# Replacements in a minibinder against a Phocaeicola lipocalin-like domain-containing protein

The target was the lipocalin-like domain-containing protein from Phocaeicola, possibly one domain of it.

Target sequence: MKKLKIKTYIKLLIILLLINGCEKAPMNNQIEGMWKLEEYTTHEDQITHTCERIYYSIQLWMVEIAEKQGPHGYKSSIGRFIYEENTNKIIMKDFYYRSWTTDNKEATIIEDLKPYGLNNLESIFEIIDINKNNLVLRSDYATLRFTRF

Starting binder, 88 residues: DEEKRKRYDKMFSAFQKFSEGIRKHGNPDGFKFDPNNPDQREFAEVMEMEDDPEMQKEFREAVKKGGKPMSEFMMAMYSRLQDYRFAQ

In silico complex, binder last:
Amino acid sequence: MKKLKIKTYIKLLIILLLINGCEKAPMNNQIEGMWKLEEYTTHEDQITHTCERIYYSIQLWMVEIAEKQGPHGYKSSIGRFIYEENTNKIIMKDFYYRSWTTDNKEATIIEDLKPYGLNNLESIFEIIDINKNNLVLRSDYATLRFTRF
Amino acid sequence: DEEKRKRYDKMFSAFQKFSEGIRKHGNPDGFKFDPNNPDQREFAEVMEMEDDPEMQKEFREAVKKGGKPMSEFMMAMYSRLQDYRFAQ
């Protein structure tokens, strides 16, 4: 009992310290993973755009936006993911079209980001809600609502 | 296909262990591959079995450069693993 619980307890303590940001943890473990974008509501007109098979994947300071086996043929992009703990903000920027090669990366144009609820080459989000299964991000352009995939 | 599923599970497991090691480093720009680390060696061994030569090339370049190139490779790898998941 003590040996197994001690190891588990130590792991939980390490995670808790990282969550509290004592070592400037580069990622919130709760936010990493694959998120299905269910909808986004554009603020200017309050129109809600229902999404189909659109996913954001967040891993190791990177984000992928992609349509997975959907009907539209939207191009996938990979960008930088930055979590600013001091302001509780998320920045997604420097998107390039998804490719296996890191040489000659082609920068994604804004038109190919718009189907994903993005209206800028660099998007800044406030985290409105986050739990095990739900994520709500708000930019100056839209509020994006996700479920964990 | 049972063989593909087993290969996927092994790759995903090794990927997750390697990702955790990078995450603990706390700064991707300072991360350098360590062939003496068991989890990093395990992932490298799995990558040697990868059928896609472009993926193998990108891994070797990421290992050489470290830092941001490694993070970019890890995202590309994660994306490939997700594509397999959707093909099921």

Structures and binding effects alike are computed inferences here, not observations.

1. The first mutant was built on the starting design, which served as the template, the best design so far. With I22A and D83P, the binder was predicted to bind the target far less avidly. In the template, I22 on helix 1 packed against target L60, and D83 on helix 4 formed salt bridges with target K68 and R98. The mutant could not be placed reliably, so its new contacts are unknown. Proline disrupts helices and cannot carry aspartate's negative charge, which probably hurt, but the two replacements were not separated. The template was kept.

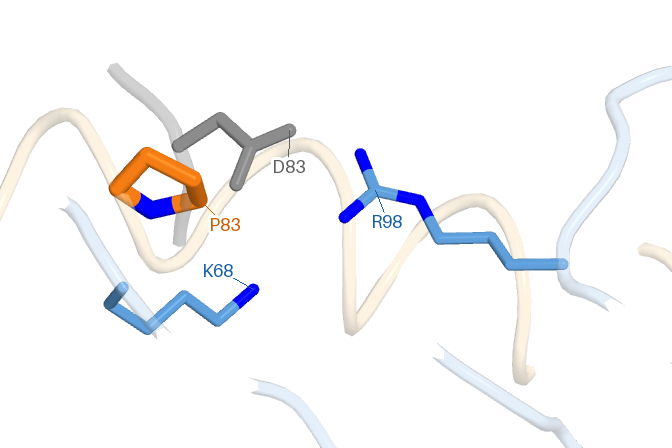
D83P, with the old side chain in gray, the new one in orange and target residues K68 and R98 in blue; the mutant is laid onto the earlier pose. Each close-up shows one of several predicted models, with close polar atoms joined by dashes; only those that persist from model to model count as bonds in the text.

2. The computed verdict on A76E and F86A was strongly improved binding. Both residues are on helix 4. A76 had packed on target W100; E76 kept that contact and added a salt bridge with target R98. F86 had packed on target M34, Y55, K68 and F149, whereas A86 touched only K68 and formed a hydrogen bond from its backbone to R53. Nearby, binder M77 gained packing on W100. The opposite charges of E76 and R98 may have contributed, but the share of each replacement is unknown. Both were carried forward in the new template.

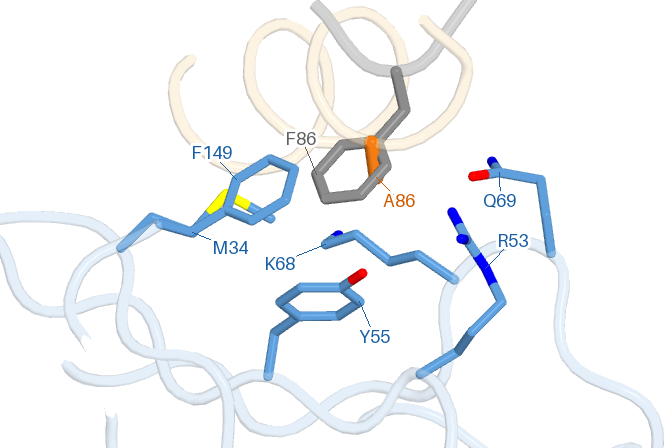
F86A, shown with target residues M34, R53, Y55, K68, Q69 and F149.

3. As for M55V and Q82D, the binder was expected to end up binding far worse. M55 on helix 3 had packed on target W100, and Q82 on helix 4 had packed on target M34. No dependable placement of this mutant was obtained, so what V55 and D82 touched cannot be stated. Valine offers less surface than methionine to a tryptophan, and a charged aspartate is a poor partner for a methionine; either could have weakened the interface. The template was unchanged.

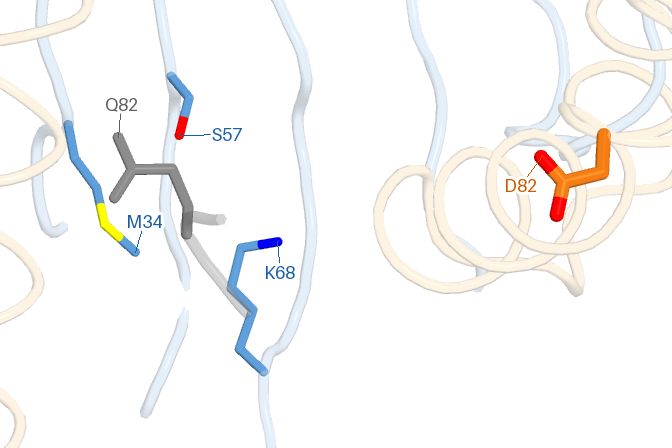
Q82D, laid onto the earlier pose and shown with target residues M34, S57 and K68.

4. With I22S and H25Y, the binder was predicted to bind the target far less avidly. Both positions are on helix 1. I22 had packed on target L60; in the mutant the whole binder shifted, and S22 lay against W100 instead. Position 25 had no lasting target contact before or after. The shift also cost binder E58 its packing on target T101 and its hydrogen bonds to T102, and it brought binder R80 close to the like-charged target R98. Serine, small and polar, is probably a weak substitute for isoleucine beside a leucine. The template was kept.

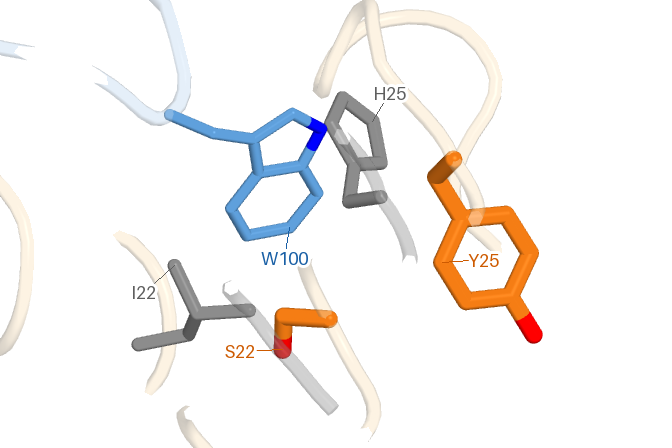
I22S and H25Y, shown with target residue W100 and with the old binder laid onto the new pose.

5. The computed verdict on G26Y and E54F was reduced binding. G26, in a loop, had only grazed target W61, and Y26 did no more. E54 on helix 3 had lightly touched target W100 and T101; F54 packed on both more firmly. In exchange, binder F73, E76 and M77 all lost their packing on W100. A plausible reading is that the new aromatic ring gained contact with W100 at the expense of residues already using it. The template was kept.

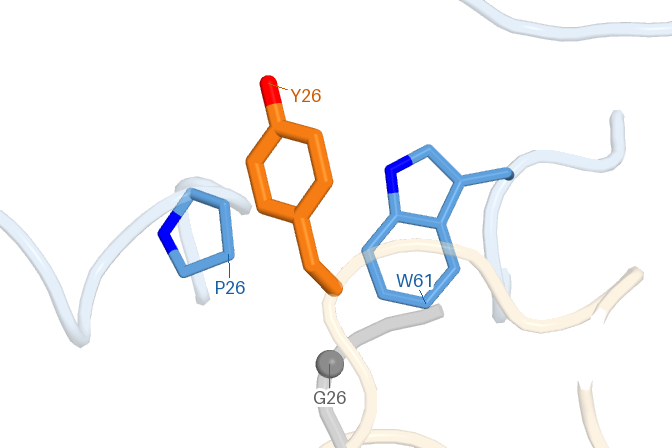
G26Y, shown with target residues P26 and W61.

6. As for K68W and S79A, the binder was expected to end up binding better. Both positions are on helix 4. K68 had made only slight contact with target R80, a residue of like charge; W68 packed on target W61, M62 and R80. S79 had donated its polar side chain to a hydrogen bond with target E64, which A79 gave up while still packing on E64 and R98. Binder D29 also lost a salt bridge with target R80. The broad aromatic surface of tryptophan probably suited this partly hydrophobic patch, although the pair was tested only together. Both replacements were carried forward in the new template.

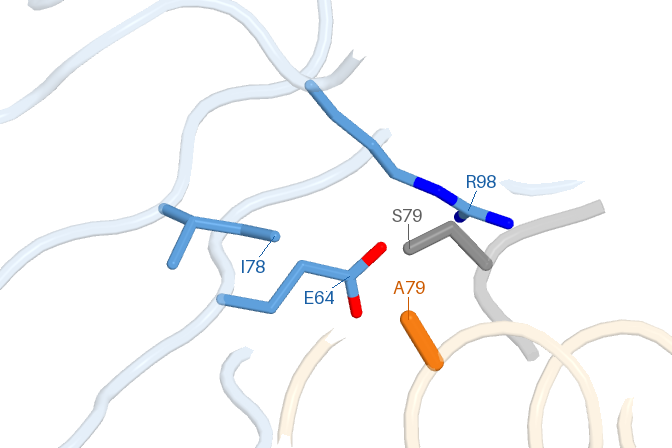
S79A, shown with target residues E64, I78 and R98.

7. With R23F and E58V, the binder was predicted to bind the target far less avidly. R23 on helix 1 had formed a salt bridge with target E32 and packed on L60; F23 packed on target P26 and L60. E58 on helix 3 had packed on target T101 and T102 and hydrogen-bonded to the backbone of T102; V58 packed on W100 instead. Neither new side chain can form a salt bridge or a hydrogen bond, so polar pairing was lost at both places, a likely but unseparated cause. The template was kept.

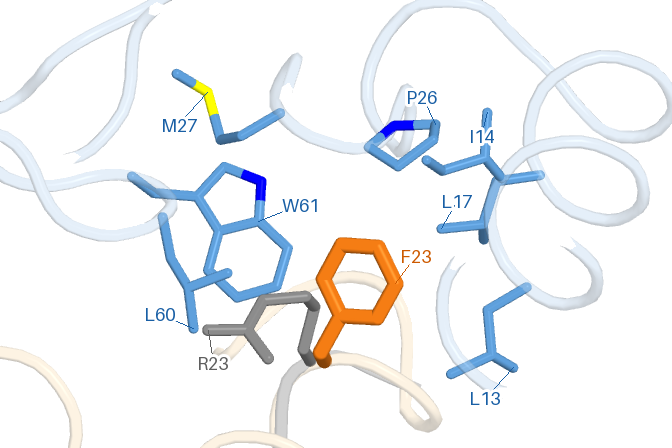
R23F, shown with target residues L13, I14, L17, P26, M27, L60 and W61 and with the old binder laid onto the new pose.

8. The computed verdict on E20I and E58K was essentially unchanged binding. Position 20, on helix 1, had no lasting target contact with either residue. At position 58 the hydrogen bond to the backbone of target T102 was replaced by one to the backbone of W100, and K58 packed on W100 and T102. Binder E54 and K57 also gained hydrogen bonds to T102. Lysine's ability to hydrogen-bond may have compensated for the lost glutamate. With no predicted gain, the template was kept.

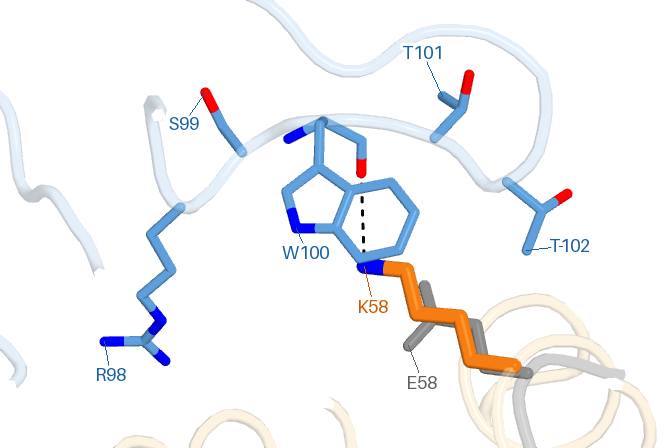
E58K, shown with target residues R98, S99, W100, T101 and T102.

9. As for E72A and R80G, the binder was expected to end up binding far worse. Both positions are on helix 4, where E72 had packed on target M62 and binder R80 on target W100. The mutant had no reliable placement, so its contacts could not be compared. Both replacements remove most of a long side chain, and glycine also tends to loosen a helix, so lost contact and lost rigidity are both possible causes. The template was kept.

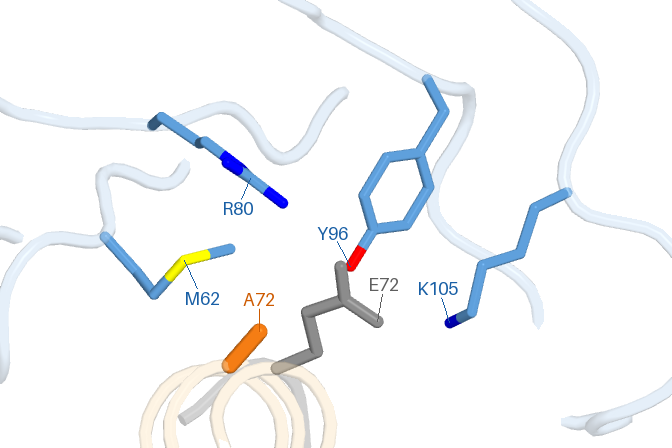
E72A, laid onto the earlier pose and shown with target residues M62, R80, Y96 and K105.

10. With E20G and A86G, the binder was predicted to bind the target far less avidly. E20 had no lasting target contact, and neither did G20. At position 86, the backbone hydrogen bond to target R53 survived, while the packing on target K68 disappeared. So small a change in contacts hardly accounts for so large a predicted loss. Glycine destabilizes helices, and both positions are helical, which offers a possible explanation. The template was kept.

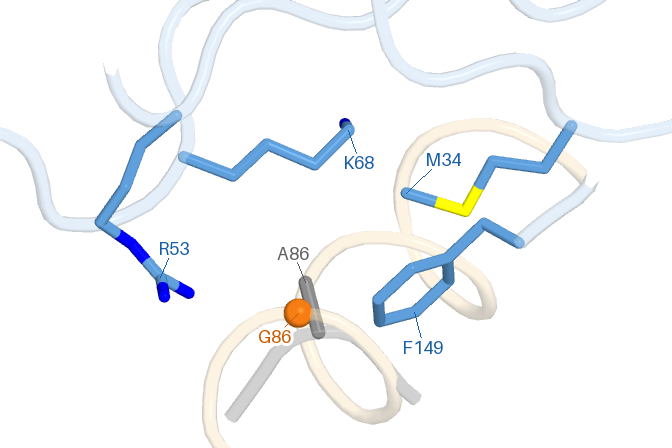
A86G, shown with target residues M34, R53, K68 and F149.

11. The computed verdict on R23G and M75I was essentially unchanged binding. G23 lost the salt bridge with target E32 and only grazed L60 and W61. On helix 4, M75 had packed on target I58, Q59, M62, V63, E64 and I78, and I75 kept all of these except I58. Isoleucine is hydrophobic like methionine, which probably explains why this contact held. The loss of the salt bridge carried no visible penalty in this pair. The template was kept.

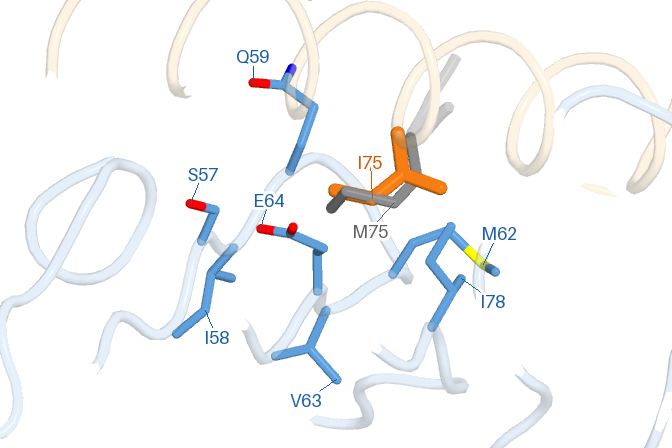
M75I, shown with target residues S57, I58, Q59, M62, V63, E64 and I78.

12. As for N27K and E72Q, the binder was expected to end up binding worse. N27, in a loop, had barely met target W61, and K27 did the same. At position 72, packing moved from target M62 to Y96 when the charged glutamate became a neutral glutamine. Binder E76 even gained a salt bridge with target K105. These contacts do not explain the predicted loss. The template was kept.

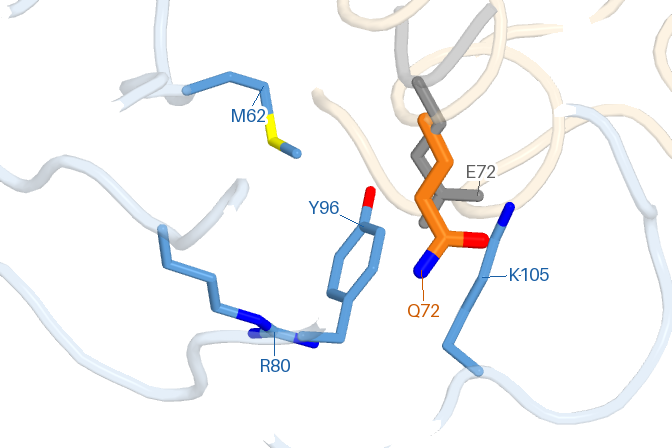
E72Q, shown with target residues M62, R80, Y96 and K105.

13. With E76G and R85W, the binder was predicted to bind the target far less avidly. Both positions are on helix 4. E76 had packed on target I78 in the template's model, while G76 only brushed R98. R85 had packed on target F149 and hydrogen-bonded to its backbone; W85 made no lasting contact. Binder A86 also lost its backbone hydrogen bond to target R53. Removing the whole side chain at 76 and the polar one at 85 probably left this end of the helix poorly held. The template was kept.

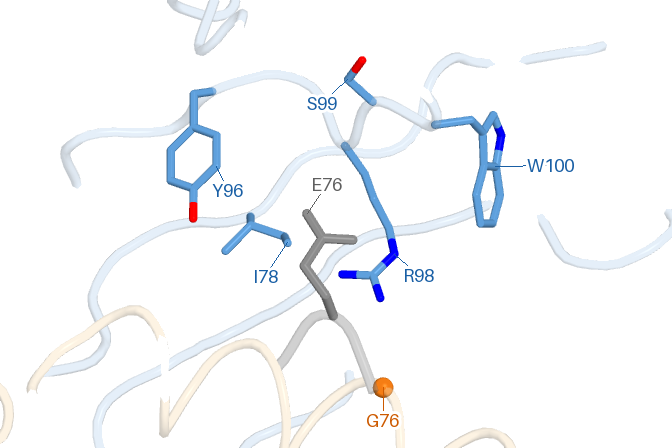
E76G, shown with target residues I78, Y96, R98, S99 and W100.

14. The computed verdict on P28R and E76M was reduced binding. P28, in a loop, had packed on target W61, and R28 had no lasting target contact. At position 76, the packing on target I78 gave way to packing on W100 and T101. Methionine is a reasonable neighbor for a tryptophan but has no charge to offer the nearby target R98, so the loss may reflect that, the missing proline contact, or both. The template was kept.

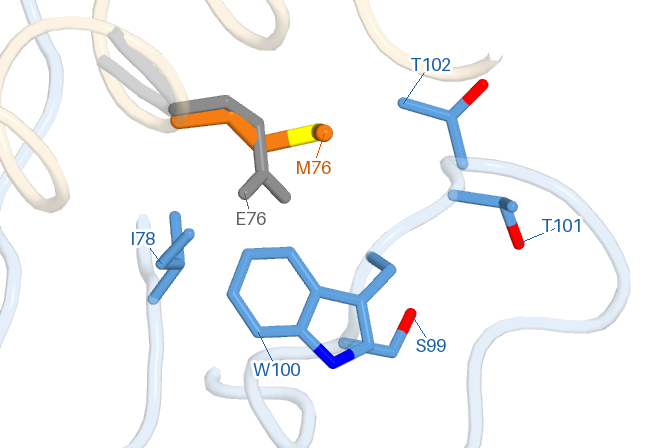
E76M, shown with target residues I78, S99, W100, T101 and T102 and with the old binder laid onto the new pose.

15. As for I22M and S71L, the binder was expected to end up binding better. I22 had packed on target L60 and W61; M22 kept only L60. On helix 4, S71 had packed on target M62, and L71 reached L60, W61 and M62. Elsewhere, binder E61 and K65 gained packing on target T102, and K65 also hydrogen-bonded to it. Leucine's larger hydrophobic side chain probably suited this greasy patch better than serine, though the pair was not separated. Both replacements were carried forward in the new template.

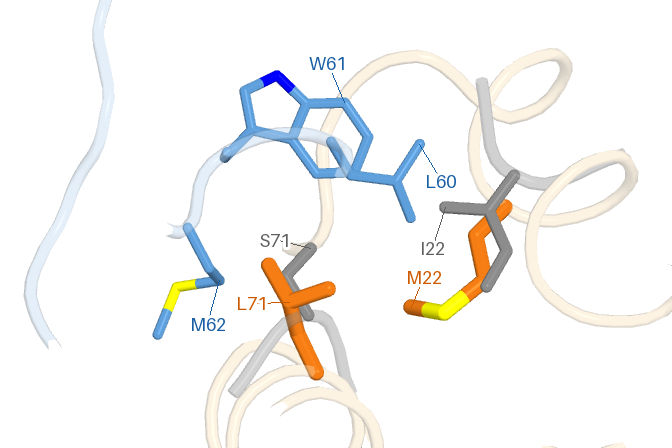
S71L and I22M, shown with target residues L60, W61 and M62.

16. With P28G and M75K, the binder was predicted to bind the target far less avidly. G28 merely grazed target W61, where P28 had packed. K75 still packed on target M62, V63, E64 and I78 and gained hydrogen bonds to Q59 and to the backbone of S57. Binder S19 lost its hydrogen bond to Q59, and K65 lost the one to T102. A positive charge among hydrophobic target residues is probably costly, even with new hydrogen bonds. The template was kept.

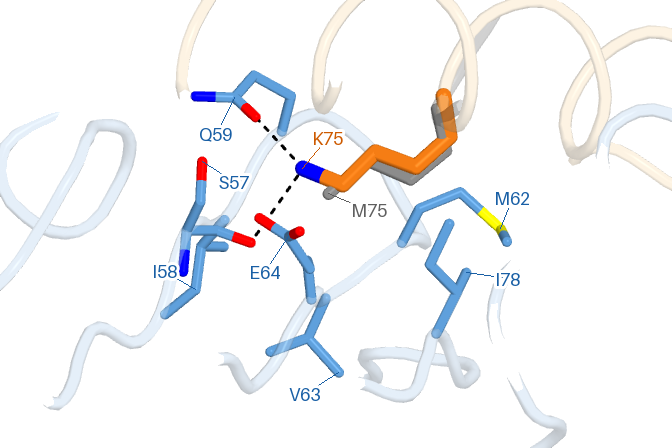
M75K, shown with target residues S57, I58, Q59, M62, V63, E64 and I78.

17. The computed verdict on M75A and R85Y was essentially unchanged binding. A75 packed only on target M62 and I78, giving up S57, V63 and E64. Y85 barely touched target F149 and lost arginine's hydrogen bond to its backbone. Binder K65 gained a salt bridge with target D103, and binder R80 no longer sat near the like-charged R98. Those changes may have offset the lost packing. The template was kept.

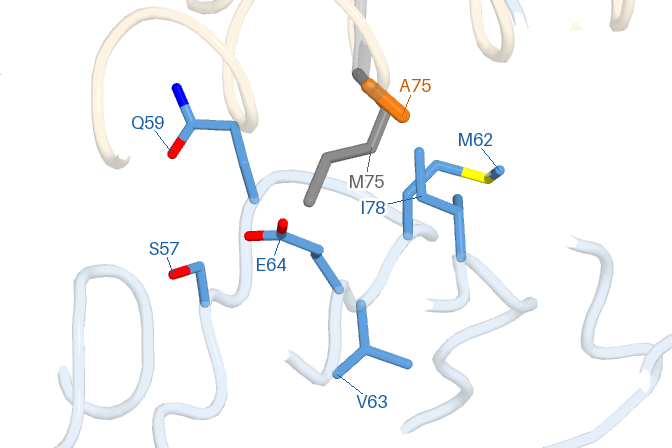
M75A, shown with target residues S57, Q59, M62, V63, E64 and I78.

18. As for K65Y and A86L, the binder was expected to end up binding worse. K65 on helix 3 had packed on and hydrogen-bonded to target T102; Y65 had no lasting target contact. L86 packed on target Y55, K68 and F149, but the backbone hydrogen bond to R53 was gone. Binder E76 also lost its packing on target S99 and its hydrogen bond to that residue's backbone. The added hydrophobic contact at 86 apparently did not make up for the lost polar ones. The template was kept.

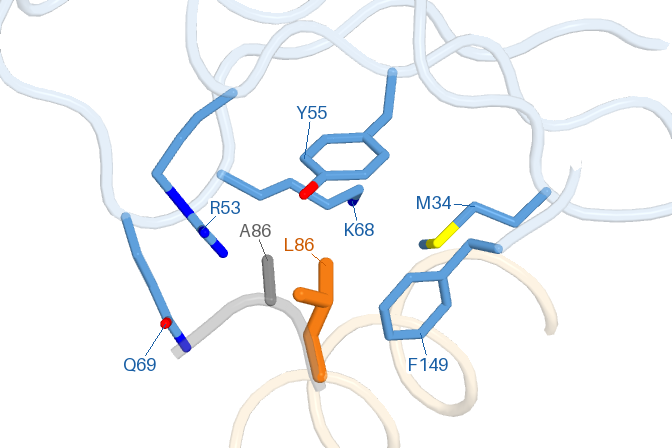
A86L, shown with target residues M34, R53, Y55, K68, Q69 and F149.

19. With P28E and A79L, the binder was predicted to bind the target far less avidly. E28 still packed on target W61, and L79 packed on E64 and R98 as A79 had, adding I78. The binder nevertheless shifted: M55 lost target W100, and E58 and E61 lost contacts with T102, while E72 gained a salt bridge with target K105. The bulkier leucine may have forced the shift, but the pair leaves this unproven. The template was kept.

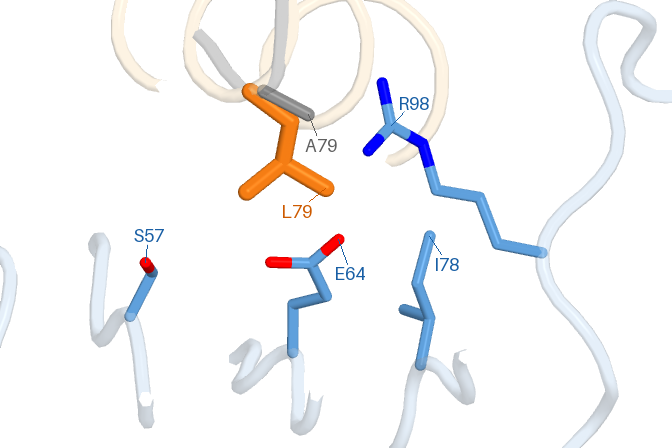
A79L, shown with target residues S57, E64, I78 and R98 and with the old binder laid onto the new pose.

The best design overall was mutant 15, which carried I22M, K68W, S71L, A76E, S79A and F86A. It was predicted to bind far better than the starting design.

Final binder: DEEKRKRYDKMFSAFQKFSEGMRKHGNPDGFKFDPNNPDQREFAEVMEMEDDPEMQKEFREAVKKGGWPMLEFMMEMYARLQDYRAAQ

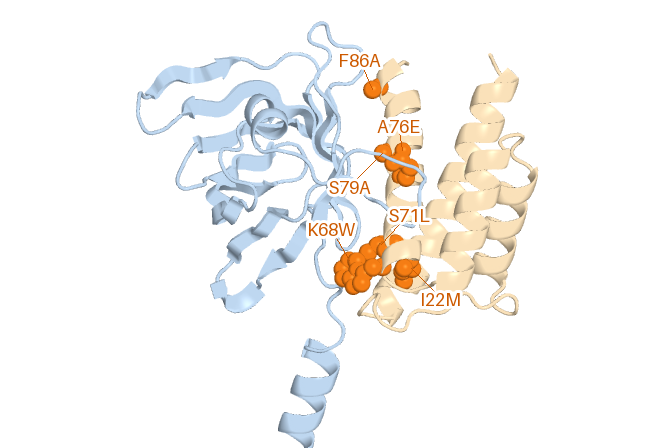
The whole final complex, with the target in pale blue, the binder in pale orange and the side chains that differ from the start as orange spheres.

The predictions favor a binder that sets helix 4 along the target, with helices 1 and 3 supporting it. Because replacements were made in pairs, these preferences remain provisional.

Around target L60, W61 and M62, the predictions favor hydrophobic side chains: methionine or isoleucine at 22, tryptophan at 68 and leucine at 71. Alanine and serine at 22 both appeared in much weaker mutants. Proline at 28 is best kept, since arginine, glycine and glutamate there all accompanied predicted losses.

Position 75 faces a mostly hydrophobic patch that includes M62, V63 and I78. Isoleucine and alanine were tolerated there, but lysine came with a large loss, so a charge is best avoided.

Near target R98 and W100, glutamate at 76 is favored, as both glycine and methionine accompanied losses. Position 58 seems to want a side chain that can hydrogen-bond: lysine was tolerated, while valine appeared in a much weaker mutant. The salt bridge from R23 to target E32 looks dispensable, because glycine at 23 was tolerated in its pair.

Small residues suit positions 79 and 86. Leucine at either one came with a loss, and so did glycine at 86, which makes alanine the safer choice. Proline and glycine within the helices are generally risky, although glycine at 23 was an exception. More contact was not always better: several mutants gained packing in one place yet were predicted to bind worse.